The binder covered a patch on the double-stranded RNA-binding (DRBM) domain of Clostridium kluyveri ribonuclease 3, where parts of two helices, a strand and nearby loops place hydrophobic side chains among polar and charged ones. The binder was a nanobody (VHH). Every complex described here was modeled, so the outcomes are predictions rather than measurements.

Target sequence: DYKTNLQEIVQQDGDIHIEYMLIKYEGPPHRRKFYTKVCVANNVMGSGVGYTKKESEQNAAQDALKKLKS

Starting nanobody: QVQLQESGGGLVQPGGSLRLSCAASGYTGGIIGDNWVRQAPGEGREWVSGINGDDGATYYADSVKGRFTIARDNVKNTLYLLMDSLKSDDTAVYYCARITVNRVIIRVAVYWGQGTQVTVSS

This is the structural model for those sequences.
């Protein structure tokens, strides 16, 4: 679970705030895309797109994890 | 250790402009992002604008979009916030923040400046 993995890395030394911000959604009602950014201590760290809010959040967390390891 | 120092705040009339600066010093590993965050009296912190460390993409809160511009000068290691068309709602302490990563040990750090006061009042 990417969201859990990101939390474990970010919060290993303290309680750093993580927030998932829905930036926008678009598309027809039956196939609506959600665009989400993940913020760490109010700093944007990753972004993701999905057909549900939860999917877009997982993809944003995955993006953030890749940036941490690159 | 990273140290951040804001400057450029002050008292300005509605419709006026200010440029905030955030000078960074000390060791800076991998930069994930730089951000401006503000806090008005009696309120929580509100994210204002950010710039991505890897591709330089810029982002703005809806409340400031079209009026504020974030920029980073990598030669001077300085982050800027250009604020135009200021309103009383913009009155706050403005903080710069830098998120970094040490990729050897996969450790994230967030550094904050001390803040600079912006007051928009007639």
């Amino acid at each position: 679970d990417y969201k859990t993995n990101l939390q474990e890395i970010v919060q290993q030394d303290g309680d750093i705030h993580i927030e998932y911000m829905l930036i926008k959604y678009e598309g027809p009602p039956h196939r609506r895309k959600f665009y989400t950014k993940v913020c760490v201590a109010n700093n944007v760290m990753g972004s993701g797109v999905g057909y549900t809010k939860k999917e877009s959040e997982q993809n944003a967390a995955q993006d953030a994890l890749k940036k941490l390891k690159s | 250790q990273v140290q951040l120092q804001e400057s450029g705040g002050g008292l300005v009339q509605p419709g006026g402009s200010l440029r905030l600066s955030c000078a960074a010093s000390g060791y800076t590993g991998g930069i994930i992002g730089d951000n401006w965050v503000r806090q008005a009296p009696g309120e929580g912190r509100e994210w204002v604008s950010g710039i991505n460390g890897d591709d330089g993409a810029t982002y703005y809160a809806d409340s400031v979009k079209g009026r504020f511009t974030i920029a980073r000068d990598n030669v001077k290691n300085t982050l800027y916030l250009l604020m135009d068309s200021l309103k009383s709602d913009d009155t706050a302490v403005y903080y710069c923040a830098r998120i970094t990563v040490n990729r050897v040990i996969i450790r994230v750090a967030v550094y904050w400046g001390q803040g600079t006061q912006v007051t928009v009042s007639s």

Residues are numbered sequentially along each chain, not by an antibody scheme. Each candidate was made from, and compared with, the best design so far, called the baseline.

## Candidate 1: positions 54 and 107

Changing aspartate 54 to asparagine in CDR2 and arginine 107 to lysine in CDR3 was computed to be neutral, so the starting design remained the baseline. Lys107 preserved the salt bridge to the target's Asp13, though not arginine's packing against it. Asp54 had only grazed target Lys67, and Asn54 made no lasting contact, so there was probably little to lose.

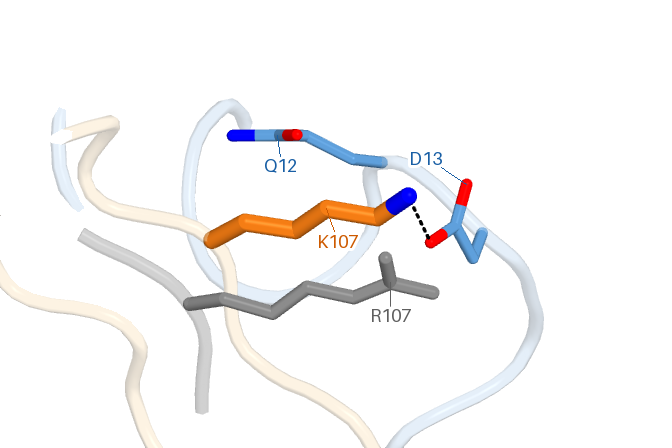
Arginine 107 (gray) to lysine (orange), with target Gln12 and Asp13 in blue. The close-ups each come from a single predicted structure, whose polar contacts are dashed; the description keeps to bonds found in a majority of the models.

## Candidate 2: position 103

Arginine 103 to leucine, in CDR3, was computed to be strongly unfavorable. The arginine had hydrogen-bonded to the backbone of target Lys67 and rested against Leu68 and Ser70, at the end of a helix. A leucine side chain cannot donate that bond, a plausible cause, although the new complex could not be modeled reliably.

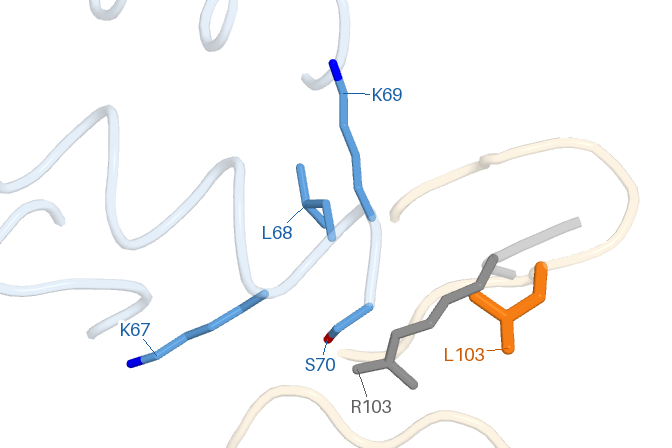
Arginine 103 to leucine, beside target Lys67, Leu68, Lys69 and Ser70.

## Candidate 3: position 101

The CDR3 change of valine 101 to leucine was computed to be unfavorable. Valine had sat against the target's Leu68. Leucine is also hydrophobic but reaches farther, so the fit may have been too tight for it; there was no dependable pose in which to check.

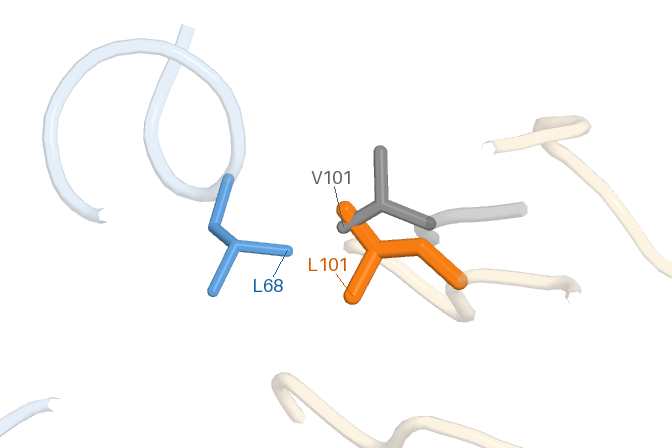
Valine 101 to leucine, next to target Leu68.

## Candidate 4: positions 34 and 110

Together, aspartate 34 to glycine in CDR1 and valine 110 to isoleucine in CDR3 were computed to be unfavorable. Val110 had touched target Ala41, while Asp34 had no consistent partner on the target. With the new placement uncertain, the contacts could not show which change was responsible.

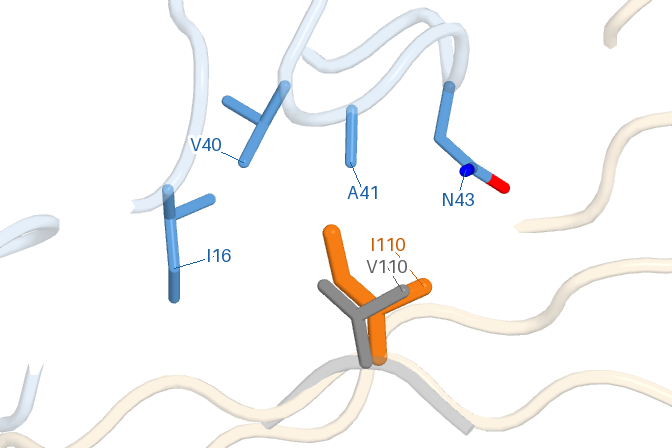
Valine 110 to isoleucine, with target Ile16, Val40, Ala41 and Asn43.

## Candidate 5: position 106

When CDR3 was changed from isoleucine 106 to lysine, the result was computed to be unfavorable. Ile106 had packed against Ile9 on the target's first helix, and its backbone had hydrogen-bonded to Gln12. No trustworthy pose emerged, but a charged side chain was probably a poor match for that hydrophobic spot.

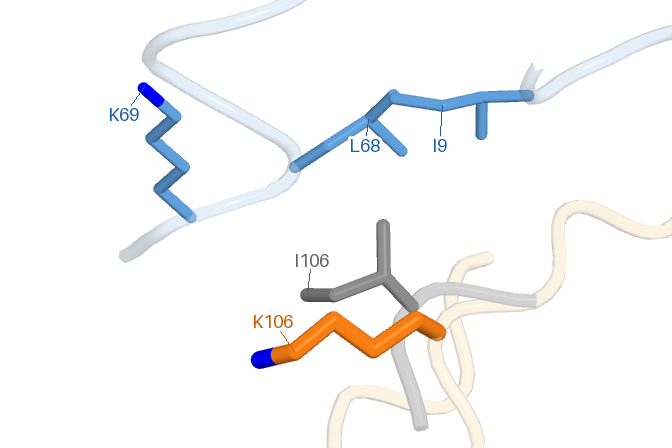
Isoleucine 106 to lysine, near target Ile9, Leu68 and Lys69.

## Candidate 6: position 32

Isoleucine 32 to tyrosine, in CDR1, was computed to make little difference and was not kept. Tyrosine retained the packing against target Met45 and Lys67, reached Leu68 and hydrogen-bonded to the Met45 backbone. The binder's Arg103 and Arg107 also gained hydrogen bonds, while its Tyr59 left target Lys37. The added contacts did not translate into better predicted binding.

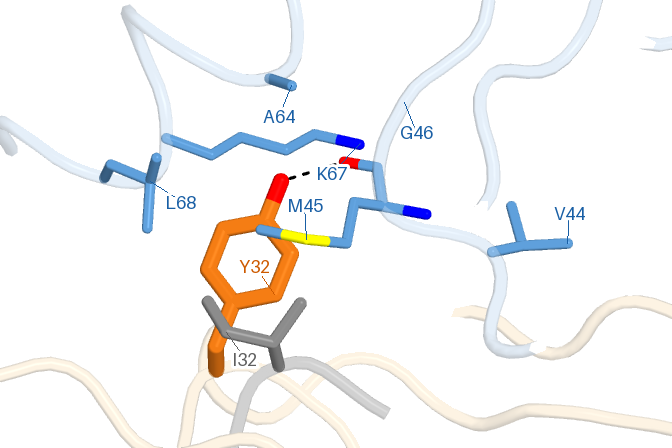
Isoleucine 32 to tyrosine, among target residues including Met45, Lys67 and Leu68.

## Candidate 7: positions 54 and 59

Two CDR2 changes, aspartate 54 to phenylalanine and tyrosine 59 to arginine, were computed to be favorable, and both entered the baseline. Where aspartate had scarcely reached target Lys67, the phenyl ring lay against both Met45 and Lys67, whose long side chains offer nonpolar surface. Arg59 traded tyrosine's contact with target Lys37 for a hydrogen bond to the Asn42 backbone.

The nanobody also shifted. Its Trp47 met target Asn42, its Asn52 bonded to the Val44 backbone, and its Ile99 moved from Asn43 to Ala41. Binder Asn35 and Val110 lost their packing against Asn43 and Ala41, respectively. The gain could have come from either change or from the overall reseating.

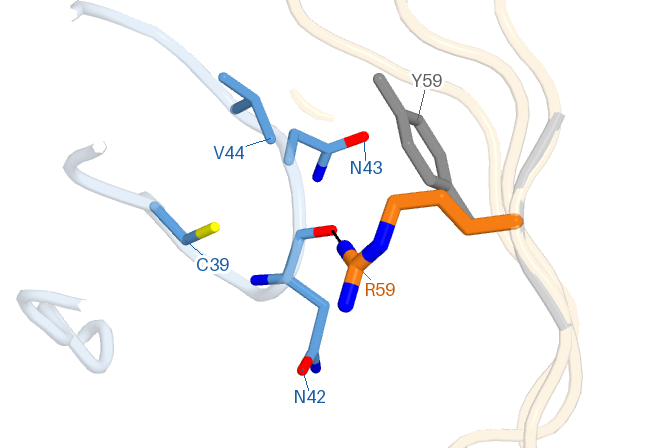
Tyrosine 59 to arginine, with the old binder laid onto the new pose, near target Cys39, Asn42, Asn43 and Val44.

## Candidate 8: position 51

The effect of isoleucine 51 to leucine, in CDR2, was computed to be negligible, and the baseline stood. Both residues only brushed the target's Asn43, consistent with a conservative swap at a position contributing little directly.

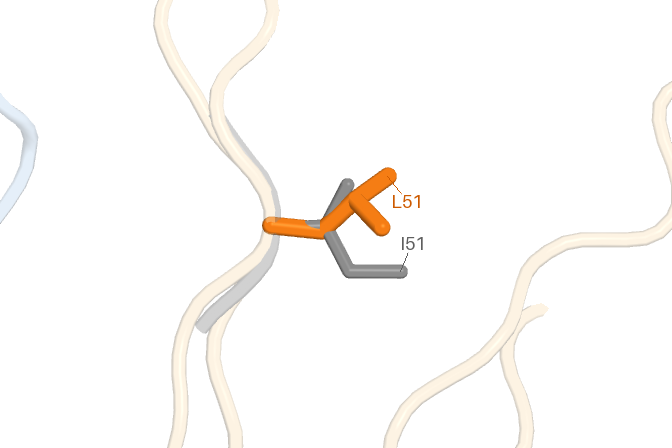
Isoleucine 51 to leucine, with no target residue close enough to be drawn.

## Candidate 9: positions 33 and 54

Glycine 33 to histidine in CDR1, paired with phenylalanine 54 to aspartate in CDR2, was computed to be highly unfavorable. The pair removed the ring that had covered target Met45 and Lys67 and added bulk where glycine had lain just within reach of Asn43. Either could have hurt, and the modeled complex was too uncertain to separate them.

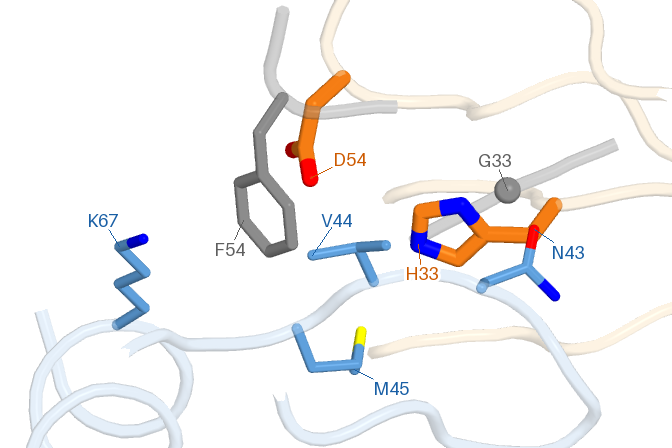
Phenylalanine 54 to aspartate and glycine 33 to histidine, with target Asn43, Val44, Met45 and Lys67.

## Candidate 10: position 32

Tried on the current baseline, isoleucine 32 to tyrosine in CDR1 was computed to be strongly unfavorable. Here Ile32 had packed against target Asn43 and Met45, and tyrosine kept only Met45, without the backbone bond seen in candidate 6. The same change had been neutral then, so the altered CDR2 and shifted pose may have left less room for a ring.

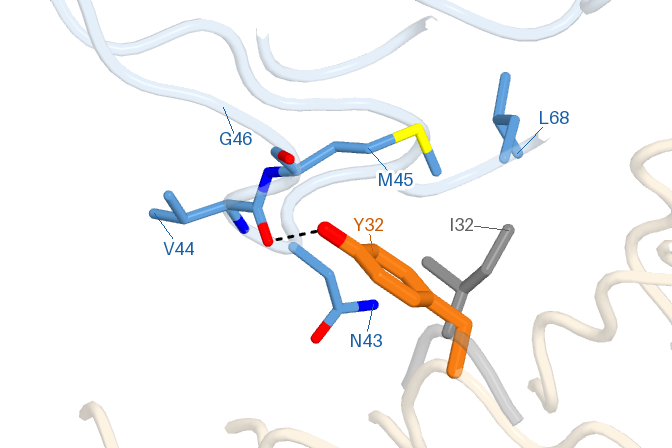
Isoleucine 32 to tyrosine, beside target Asn43, Val44, Met45, Gly46 and Leu68.

## Candidate 11: positions 33 and 54

This candidate combined glycine 33 to serine in CDR1 with phenylalanine 54 to threonine in CDR2, and was computed to be very unfavorable. It gave no reliable pose. Threonine may have been too small to replace the ring against target Met45 and Lys67, or position 33, near target Asn43, may have needed glycine's size and flexibility. As in candidate 9, the two effects were entangled.

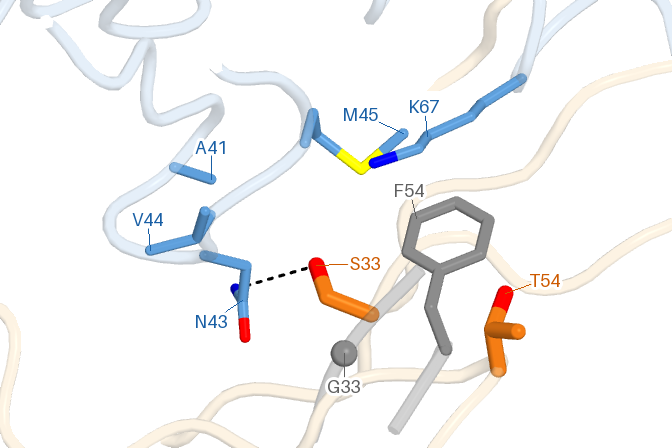
Phenylalanine 54 to threonine and glycine 33 to serine, near target Ala41, Asn43, Val44, Met45 and Lys67.

## Candidate 12: position 110

In CDR3, valine 110 to leucine was computed to be favorable and was carried forward. Both side chains packed against Ile16 in a target loop, and the only added contact was between binder Ile99 and target Asn43. The longer leucine perhaps filled the hydrophobic space better, but the contacts alone did not establish that.

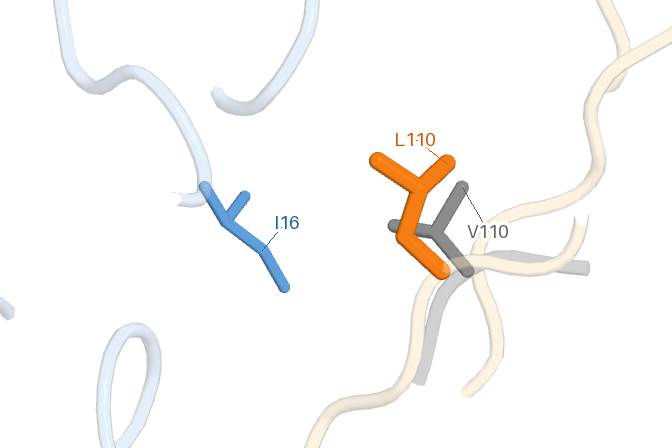
Valine 110 to leucine, next to target Ile16.

## Candidate 13: positions 32 and 54

Isoleucine 32 to leucine in CDR1 and phenylalanine 54 to tyrosine in CDR2 were jointly computed to be about neutral, and neither was retained. Leu32 held on to target Met45 and added Leu68, whereas Tyr54 kept Lys67 but lost Met45. Elsewhere, binder Arg103 gained a bond to the Leu68 backbone and binder Ile99 lost Asn43. These small exchanges may have canceled out.

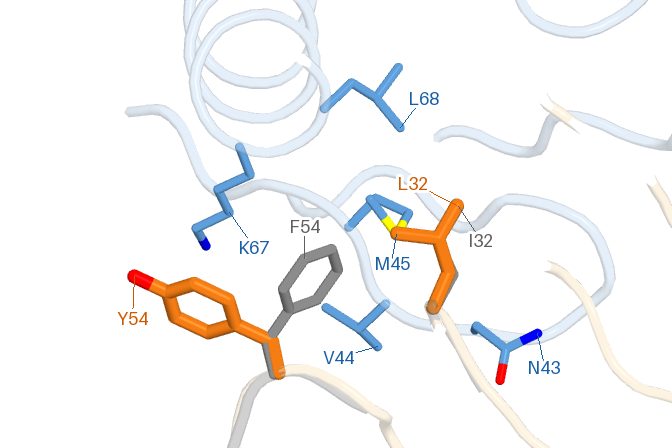
Isoleucine 32 to leucine and phenylalanine 54 to tyrosine, with target Asn43, Val44, Met45, Lys67 and Leu68.

## Candidate 14: positions 32 and 99

Changing isoleucine 32 to threonine in CDR1 and isoleucine 99 to serine in CDR3 was computed to be sharply unfavorable. Thr32 lost touch with target Met45, and Ser99 exchanged packing against Val40 and Asn43 for a hydrogen bond to the Ala41 backbone. Although some new contacts formed elsewhere, binder Arg59 lost its bond to Asn42, and binder Val108 left Val10 and Leu68. Shrinking two hydrophobic side chains at once apparently unsettled the wider interface.

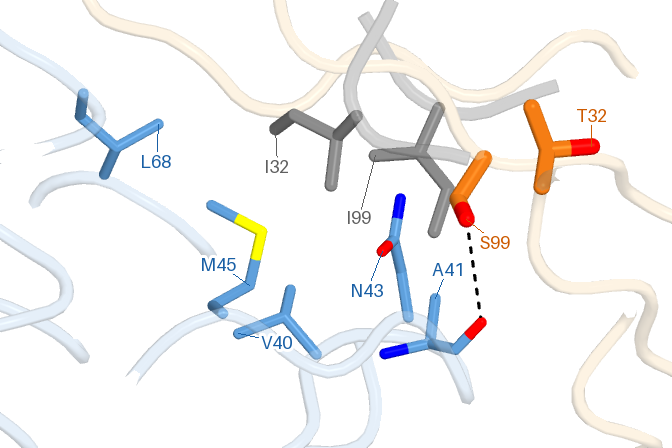
Isoleucine 99 to serine and isoleucine 32 to threonine, among target Val40, Ala41, Asn43, Met45 and Leu68.

## Candidate 15: position 99

Isoleucine 99 to threonine, in CDR3, was computed to be strongly favorable and joined the baseline. Isoleucine had simply rested against target Val40 and Asn43; threonine packed against Ala41 and hydrogen-bonded to Asn43. Its methyl and hydroxyl groups likely suited this partly polar site. Polarity at position 99 was therefore unlikely to explain candidate 14 by itself, leaving serine's missing methyl or the change at 32 as suspects.

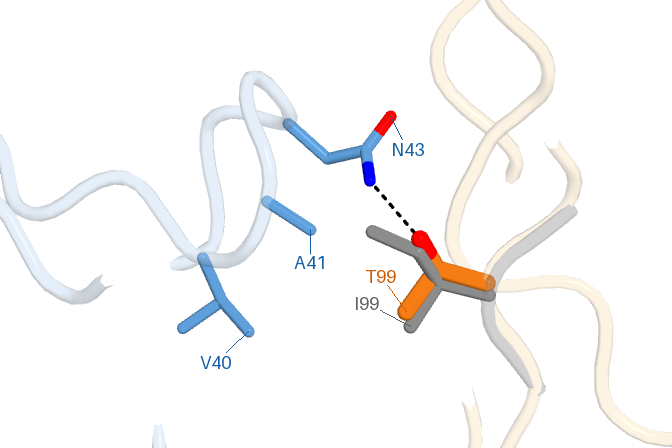
Isoleucine 99 to threonine, with target Val40, Ala41 and Asn43.

## Candidate 16: position 109

Alanine 109 to arginine, in CDR3, was computed to be essentially neutral and was left out. Alanine had made glancing contact with target Ile16, while arginine packed against Asp13 and formed a salt bridge with it. Binder Arg107, which gained packing against Gln12, already paired with that aspartate, so a second positive charge may have been redundant.

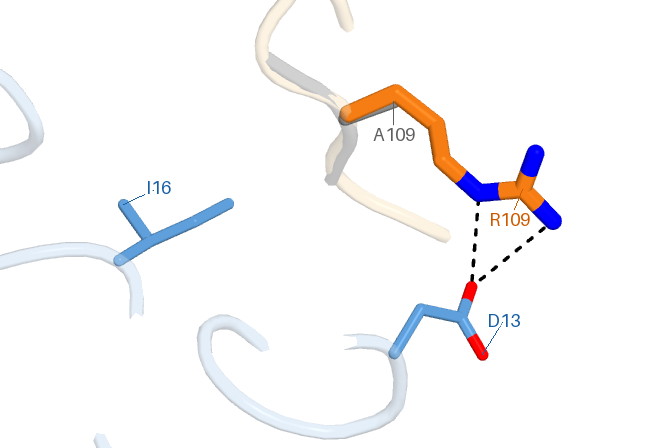
Alanine 109 to arginine, near target Asp13 and Ile16.

## The resulting design and its interface

Candidate 15 was the best design overall, computed to be far more favorable than the start. It carried aspartate 54 to phenylalanine, tyrosine 59 to arginine, isoleucine 99 to threonine and valine 110 to leucine.

Final nanobody: QVQLQESGGGLVQPGGSLRLSCAASGYTGGIIGDNWVRQAPGEGREWVSGINGFDGATRYADSVKGRFTIARDNVKNTLYLLMDSLKSDDTAVYYCARTTVNRVIIRVALYWGQGTQVTVSS

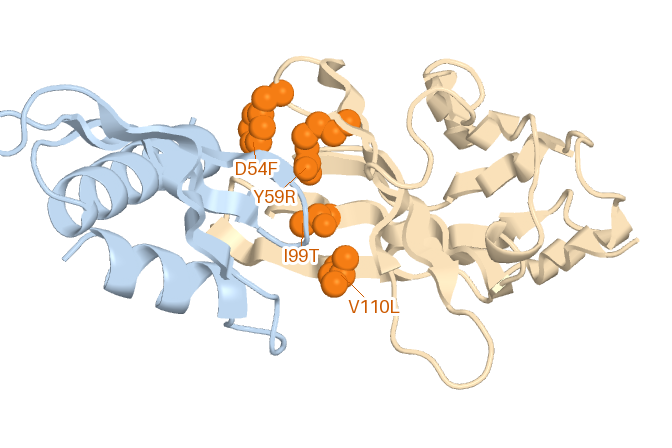
The whole final complex, with the target pale blue, the binder pale orange and the side chains that differ from the start as orange spheres.

The predictions favored hydrophobic cover over the target's nonpolar side chains. In CDR3, that meant Val101 on target Leu68, Ile106 on Ile9, Val108 on Val10 and Leu68, and Leu110 on Ile16 and Ala41. Around target Met45 and Lys67, they favored an aliphatic residue at binder position 32 and an aromatic one at 54, although 54 was never changed alone.

Along target Asn42 to Val44, the preferred design supplied hydrogen-bond partners: Asn35, Asn52, Arg59 and Thr99, the last with the clearest individual support. The binder's Arg103 bonded to the backbone at the helix end, and a positive charge at 107 met target Asp13.

The models argued against leucine at binder position 101 or 103, lysine at 106, tyrosine at 32 in the shifted pose, and small polar residues at both 32 and 99. They also disfavored replacing Gly33 while removing the ring at 54, and pairing glycine at 34 with isoleucine at 110. Matching each side chain's size and polarity to its patch of target did more for predicted binding than simply adding contacts.